# Interface edits in a minibinder directed at a DUF4476 domain

The starting design is a helical minibinder of 83 residues that lies against its target, a DUF4476 domain-containing protein from a Gemmatimonadota bacterium, mainly through its third and fourth helices.

Target sequence: MLKIGVKLGWNFPAIRDDDLISYAEVCSSDRDRNEMMEVVAPHFEGGFTQWSATRLLWAFTFDSGRLDAVELFQEELQELSEQDRRYILREFSQGSSREKAEELLLR

Starting binder sequence: MEKEEELEKFEKLLRNADSSSEDDAKERLKSYLRILASLVGMPPEMVDFFLKIIDRLGHRNRNDAIQVIRLFFRKAIDENEAQ

Backbone model:
């Protein structure tokens, strides 16, 4: 009856790091950015570079939004080298948000 | 080419829904999405993805949801045509 046309002429494209950045950038608030990231995260493939992780965090306005993004993508960010993980932590202001991000990325 | 025309139709439908009241606009957008998906044979996985975006963001900021859907739909068209 109803043809399931999935995959025959249409593929669900993989969401890459550049796509995450673009989606975060078009949202008007960190609340929307974090909710959007939660929706797209199951479809995310290919991981981050240090640069794309930095750019993603730059799309957020506040440390709390950045921290939620780090928590959401913790596994992928842990695939970066320790040097790269330490570099992206510079995007956090000192204080509890940075300490929490360090716990997620350096442990 | 055919999918580019459907994207244009989809973007017009999204813009029209954007001019409606908040809750009615969300439901109207979902209805437009289901009609479009049927016409172009959109995979169910993609329909579910767009519906989830609309559910999570549509009542607070319809424009943010629409912008992400447009970006993703454009990517999907480009990748399917590259194949």

Helix 3 sets Phe49 and Ile53 against a nonpolar patch that includes the target's Met36 and Val39, while the binder's Arg56 and Arg60 pair with nearby acids. Helix 4 runs from the target's Ser28, past its Tyr23, to its loop bearing Trp10, Phe12 and Pro13.

All structures and binding outcomes here come from prediction, and none has been measured. Each trial edits the running best, initially the starting design, and its edits are carried forward only if predicted binding improves.

## Trial 1

Carrying Pro44 to Tyr, Ile53 to Phe and Leu71 to Ser, the binder is predicted to bind far more weakly than the running best. Ser71 gives up leucine's packing against the target's Ser22, Tyr23 and Val26. Phe53 reaches target Val26 as well as Met36, Tyr44 finds no lasting partner, and the binder shifts. Lost nonpolar contact at 71 is a plausible cause, although added bulk at 53 may contribute.

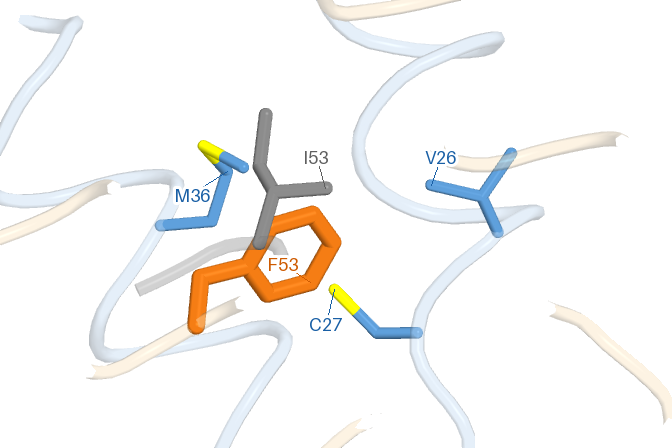
Ile53 to Phe beside target Val26, Cys27 and Met36 (blue), with the old side chain gray, the new one orange and the old binder laid onto the new pose. The close-ups each come from a single predicted structure, whose polar contacts are dashed; only those that persist from model to model count as bonds in the text.

## Trial 2

Within the binder, changing Arg60 to Ser, Asp64 to Asn and Ile77 to Val leaves predicted affinity about the same. Ser60 trades salt bridges with target Asp32 and Glu35 for a hydrogen bond to Asp32. Asn64 bonds to that same acid, removing a close pairing of negative charges, and Val77 settles against target Trp10. The gains and losses may cancel, or each may be small.

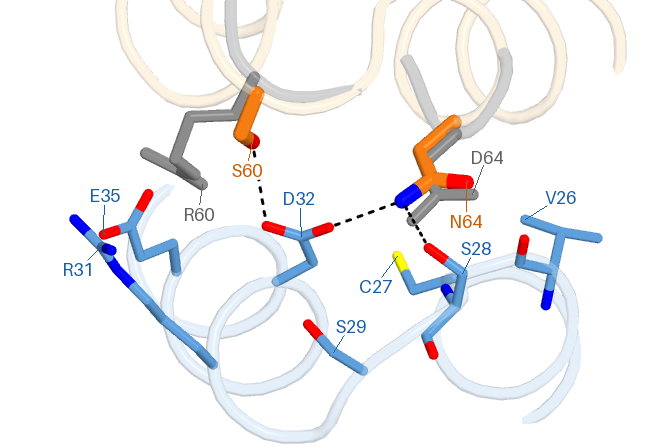
Asp64 to Asn and Arg60 to Ser near target Ser28, Arg31, Asp32 and Glu35.

## Trial 3

The predicted consequence of Glu45 to Arg with Arg60 to Ser is roughly preserved binding. Arg45 still lies against target Phe12 and adds a hydrogen bond to target His43, while Ser60 leaves the interface. Arg60's salt bridges again appear dispensable, perhaps because water competes well for such charged groups.

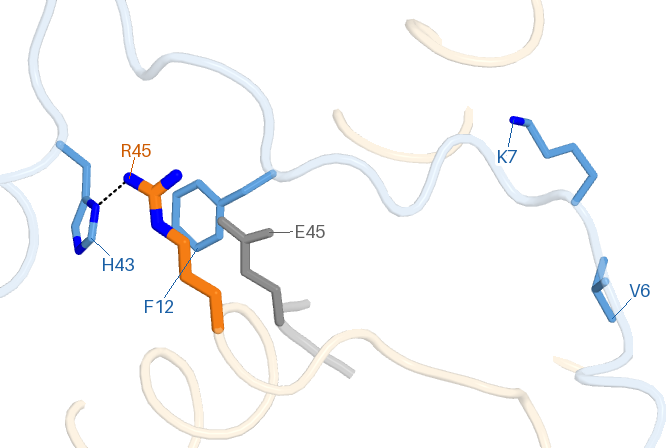
Glu45 to Arg beside target Phe12 and His43.

## Trial 4

For predicted binding, Arg60 to Lys with Phe72 to Leu is strongly detrimental. Lys60 keeps none of arginine's contacts. Leu72 retains the target's Ile15 and Tyr23 but no longer reaches its Phe12 and Pro13, and binder Phe73 parts from target Trp10. Since Arg60 has been replaced without evident cost, the smaller side chain at 72 is the likelier cause.

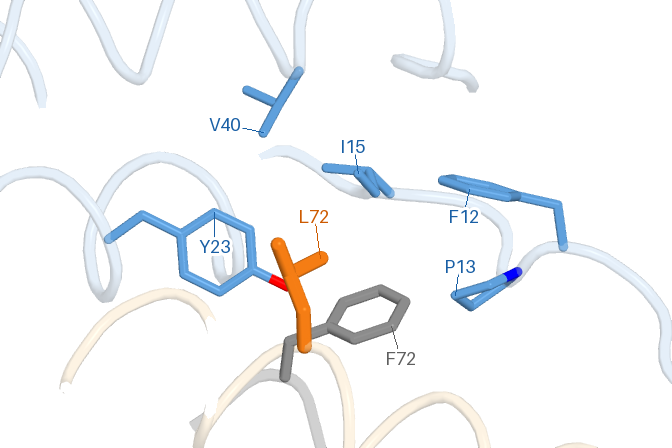
Phe72 to Leu among target Phe12, Pro13, Ile15 and Tyr23.

## Trial 5

If Arg56 to Lys, Lys75 to Ala and Glu79 to Leu are built into the binder, it is expected to be a looser partner. Lys56 preserves the salt bridge to target Glu38, and Leu79 gains packing against target Asn11 and Pro13. Ala75, however, loses both the salt bridge to target Asp19 and the hydrogen bond to the backbone of target Ala14, which probably outweighs that gain.

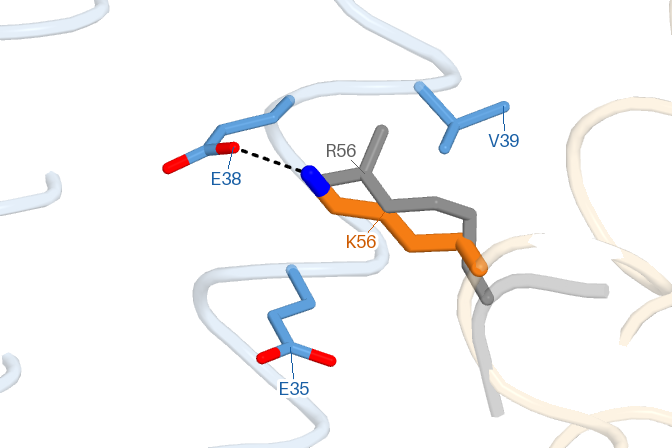
Arg56 to Lys beside target Glu35, Glu38 and Val39.

## Trial 6

With Glu45 to Lys and Asn61 to Leu, the design is modelled as a much weaker binder. Lys45 stays against target Phe12, but leucine cannot reproduce Asn61's hydrogen bond to target Ser28, and the binder's Arg60 loses its salt bridges. A positive charge at 45 is tolerated in trial 3, so suspicion falls on position 61, where asparagine may also shape the loop between helices 3 and 4.

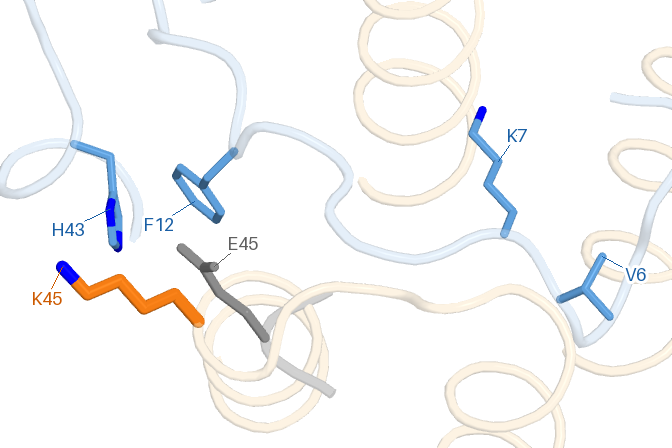
Glu45 to Lys near target Lys7, Phe12 and His43.

## Trial 7

Changing Asn61 to Pro, Val68 to Pro and Lys75 to Met greatly decreases computed affinity. Position 61 loses target Ser28, position 68 loses target Met36, and Met75 keeps target Pro13 but none of lysine's polar bonds. The binder also moves on the target. Proline lacks the backbone hydrogen a helix needs, so Pro68 may compound these losses by distorting helix 4.

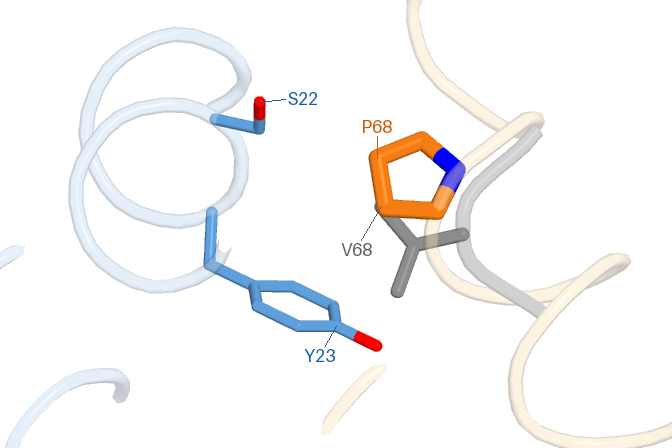
Val68 to Pro beside target Ser22 and Tyr23, with the old binder superposed on the new pose.

## Trial 8

The expected consequence of Ala76 to Glu with Ile77 to Leu is greatly weakened binding. Ala76 fits against the target's Trp10 and Pro13, whereas glutamate only grazes its Lys7 and Pro13. Leu77 makes no lasting contact, and binder Lys3 and Val40 both lose their hold on that tryptophan. A long, charged side chain probably cannot be accommodated in this close, nonpolar space.

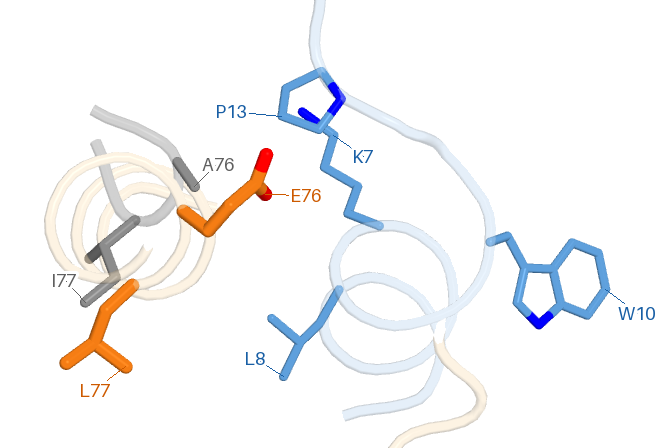
Ala76 to Glu and Ile77 to Leu near target Lys7, Trp10 and Pro13.

## Trial 9

For modelled binding, Lys3 to Tyr with Ile53 to Val is essentially neutral. Position 3 exchanges the target's Gly9 and Trp10 for its Ile4. Val53 keeps target Met36, which binder Phe49 now also touches, so the shorter side chain seems sufficient to cover this patch.

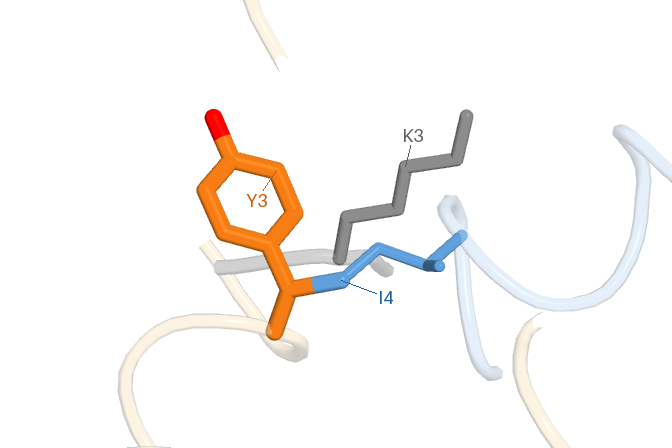
Lys3 to Tyr beside target Ile4, with the old binder superposed on the new pose.

## Trial 10

Given Arg56 to Pro, Phe72 to Leu and Ala76 to Asp, the binder is predicted to be a far looser partner. Pro56 abandons target Glu38 and Val39, Leu72 holds only target Tyr23, and Asp76 loses target Trp10 as the binder repositions. A proline within a helix, a missing ring and a charge against a nonpolar surface could each do harm, and their effects cannot be separated.

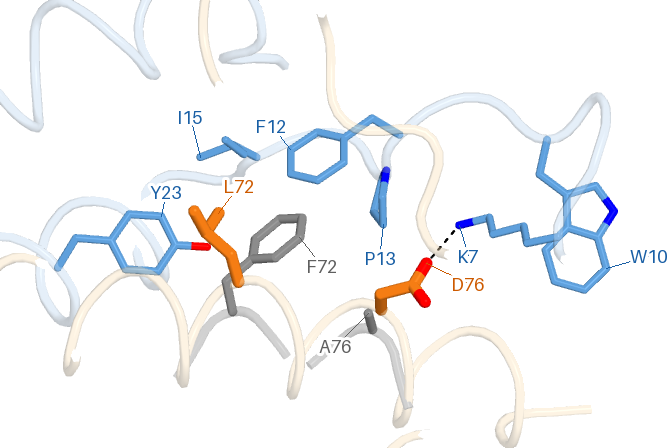
Phe72 to Leu and Ala76 to Asp among target Trp10, Phe12, Pro13 and Tyr23.

## Trial 11

Carrying Leu57 to Glu and Asn80 to Tyr, the design is expected to bind more weakly. Glu57 loses leucine's contacts with target Asp32 and Met36, perhaps repelled by the acids there. Tyr80 rests on target Gly9, giving up packing against target Trp10 and a hydrogen bond to the backbone of target Asn11. The binder sits differently, and either edit could be responsible.

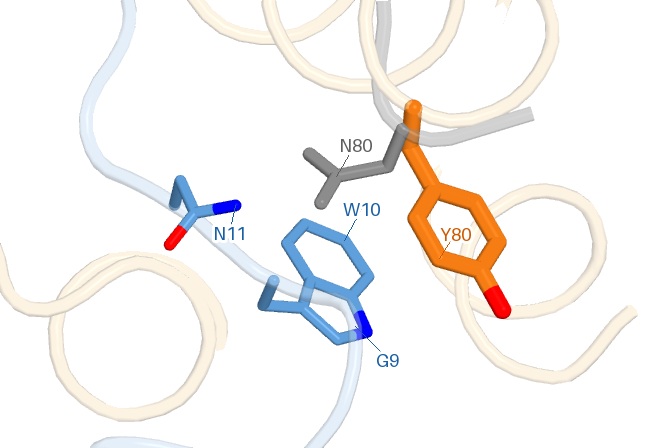
Asn80 to Tyr beside target Gly9, Trp10 and Asn11.

## Trial 12

Changing Leu71 to Trp, Glu79 to Trp and Asn80 to Ser sharply decreases predicted affinity. The edited binder cannot be placed reliably, so there are no new contacts to interpret. Tryptophan may be too large for Leu71's place against target Ser22, Tyr23 and Val26, and serine may be too short to replace Asn80.

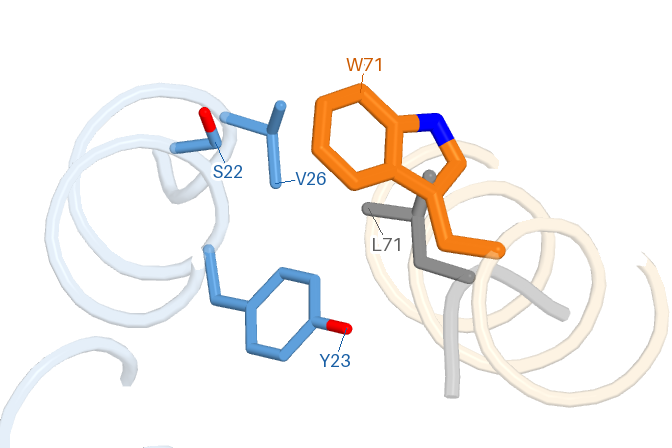
Leu71 to Trp with target Ser22, Tyr23 and Val26.

## Trial 13

The computed consequence of Pro44 to Gln with Phe72 to Tyr is largely preserved binding. Position 44 loses only a glancing contact with target Ile4. Tyr72 keeps the target's Phe12, Pro13, Ile15 and Tyr23 and adds a hydrogen bond to that proline's backbone, without evident benefit. The contrast with leucine suggests that the aromatic ring is what matters.

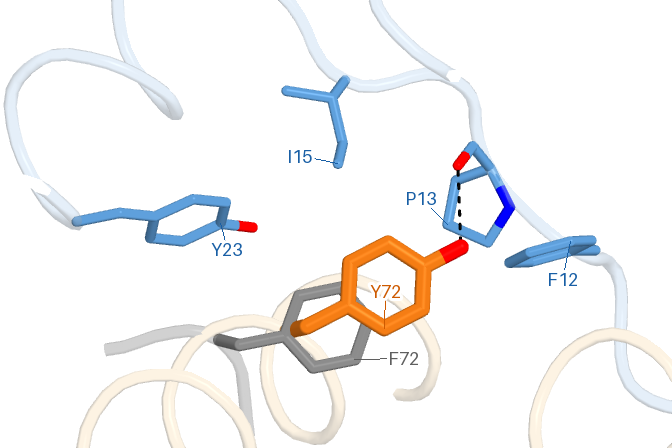
Phe72 to Tyr among target Phe12, Pro13, Ile15 and Tyr23.

## Trial 14

For predicted binding, the combination of Lys3 to Tyr, Lys26 to Val and Leu57 to Ile is beneficial, and this design becomes the running best. Ile57 keeps the target's Asp32 and Met36 and adds its Glu35. Tyr3 lies against target Leu8 in place of Gly9 and Trp10. Position 26 stays outside the interface, so any effect there is presumably indirect. The new packing may explain the gain, but no single edit can be credited.

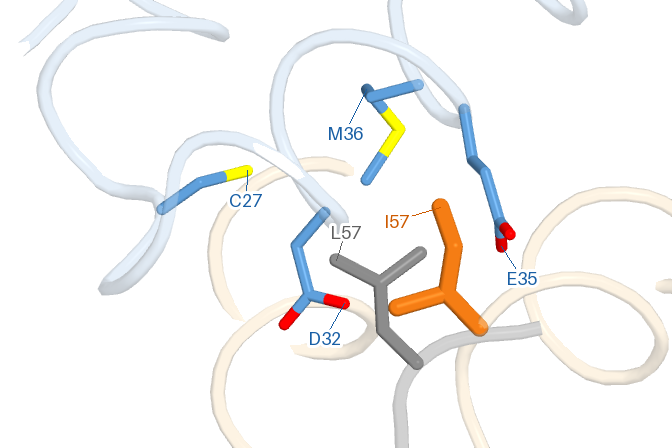
Leu57 to Ile beside target Asp32, Glu35 and Met36.

## Trial 15

If Val40 to Ala, Lys52 to Glu and Asn61 to Tyr are introduced, the binder is expected to be a looser partner than the new running best. Binder Ala40 only brushes the target and loses a backbone hydrogen bond to its Leu8, while Tyr61 forfeits the bond to target Ser28. Glu52 still touches target Val39, leaving the missing hydrogen bonds as the most visible explanation.

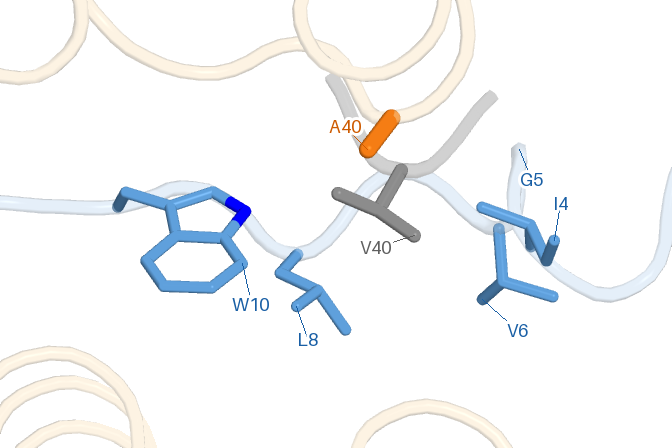
Binder Val40 to Ala near target Ile4, Val6, Leu8 and Trp10.

## Trial 16

With Glu45 to Asn, Phe72 to Leu and Phe73 to Tyr, the design is predicted to be a weaker binder. Tyr73 maintains contact with target Trp10, but Asn45 scarcely reaches target Phe12, and Leu72 again loses both that residue and target Pro13. Poorer coverage of this loop is the probable cause.

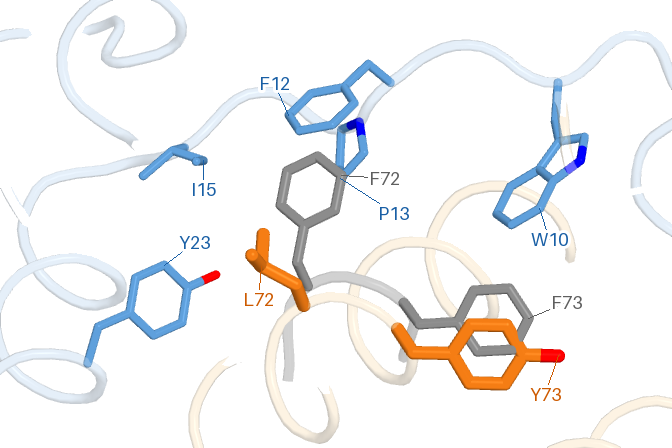
Phe72 to Leu and Phe73 to Tyr among target Trp10, Phe12, Pro13 and Ile15.

## Trial 17

Changing Tyr3 to His, Phe73 to Met and Glu79 to Gln hardly alters modelled affinity. His3 has only slight contact with target Leu8, whereas Met73 keeps the target's Trp10 and adds its Ile4, and Gln79 closes on target Pro13. A flexible nonpolar chain can apparently stand in for the ring at 73.

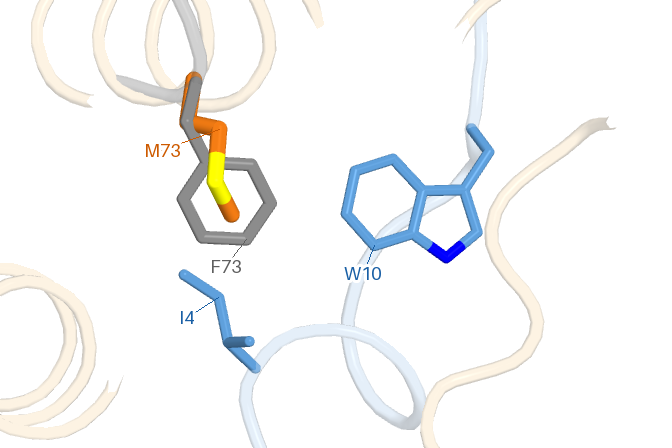
Phe73 to Met beside target Ile4 and Trp10.

## Trial 18

The predicted consequence of Ile53 to Val, Arg60 to Tyr and Gln83 to Leu is weakened binding. Val53 keeps target Met36, and position 83 loses only a marginal contact. Tyr60 leans on target Arg31 without salt bridges, while binder Arg56 and Val68 lose target Val39 and Tyr23, respectively. Since serine is tolerated at 60, tyrosine's bulk is a likelier problem than the missing charge.

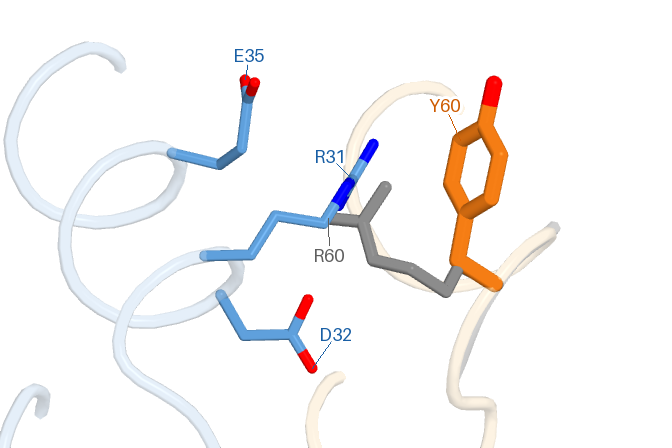
Arg60 to Tyr beside target Arg31, Asp32 and Glu35.

## Trial 19

For computed binding, Glu6 to Ala with Ile53 to Val is beneficial, and both edits are kept. Ala6 lightly touches target Leu8, where glutamate has no lasting contact, and Val53 retains target Met36. Binder Tyr3 and Val40 now both press against target Trp10, and Tyr3 bonds to the backbone of target Gly9. Removing the glutamate may let helix 1 settle against this loop. Val53 brings no evident gain in trials 9 and 18, which points toward Ala6 without isolating it.

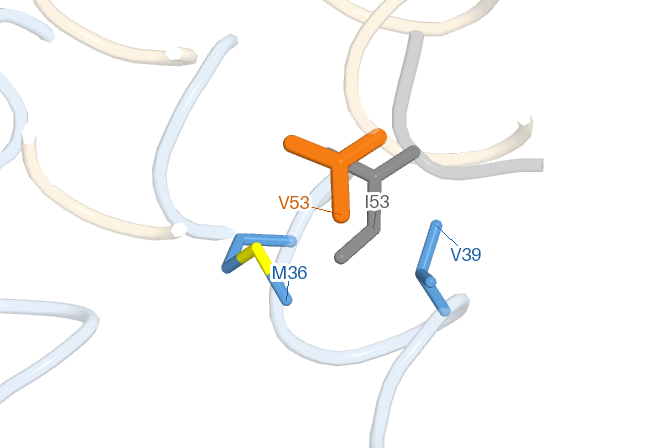
Ile53 to Val beside target Met36 and Val39.

## What the target asks of a binder

The best design overall is that of trial 19. It carries Lys3 to Tyr, Glu6 to Ala, Lys26 to Val, Ile53 to Val and Leu57 to Ile, has a confidently modelled interface, and is predicted to bind better than the starting design.

Final binder sequence: MEYEEALEKFEKLLRNADSSSEDDAVERLKSYLRILASLVGMPPEMVDFFLKVIDRIGHRNRNDAIQVIRLFFRKAIDENEAQ

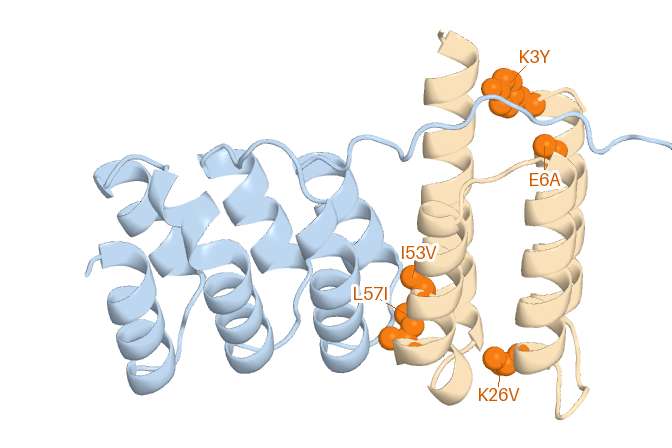
The whole final complex, with the target pale blue, the binder pale orange and side chains that differ from the start as orange spheres.

Because every trial combines edits, preferences at single positions remain inferences. The predictions favor close, mostly nonpolar coverage of the target's loop from Leu8 to Pro13. On the binder, this means phenylalanine or tyrosine at 72, a small alanine at 76 and a sizeable, largely nonpolar residue at 73, supported by Val40 and the unedited Met46 and Phe49. Tyr3 and Ala6 accompany improvements beside the same loop. Against the target's helices, the predictions favor medium aliphatic side chains: leucine at 71, valine at 68, valine or isoleucine at 53, and isoleucine or leucine at 57.

Among the binder's polar residues, they favor keeping Asn61 for target Ser28, Lys75 for target Asp19 and Ala14, and Asn80 for the backbone of target Asn11, while the salt bridges of binder Arg60 appear optional. They disfavor designs with acids at 57 or 76, leucine at 72, serine or tryptophan at 71, aromatic bulk at 53 or 60, or proline in the middle of either interface helix.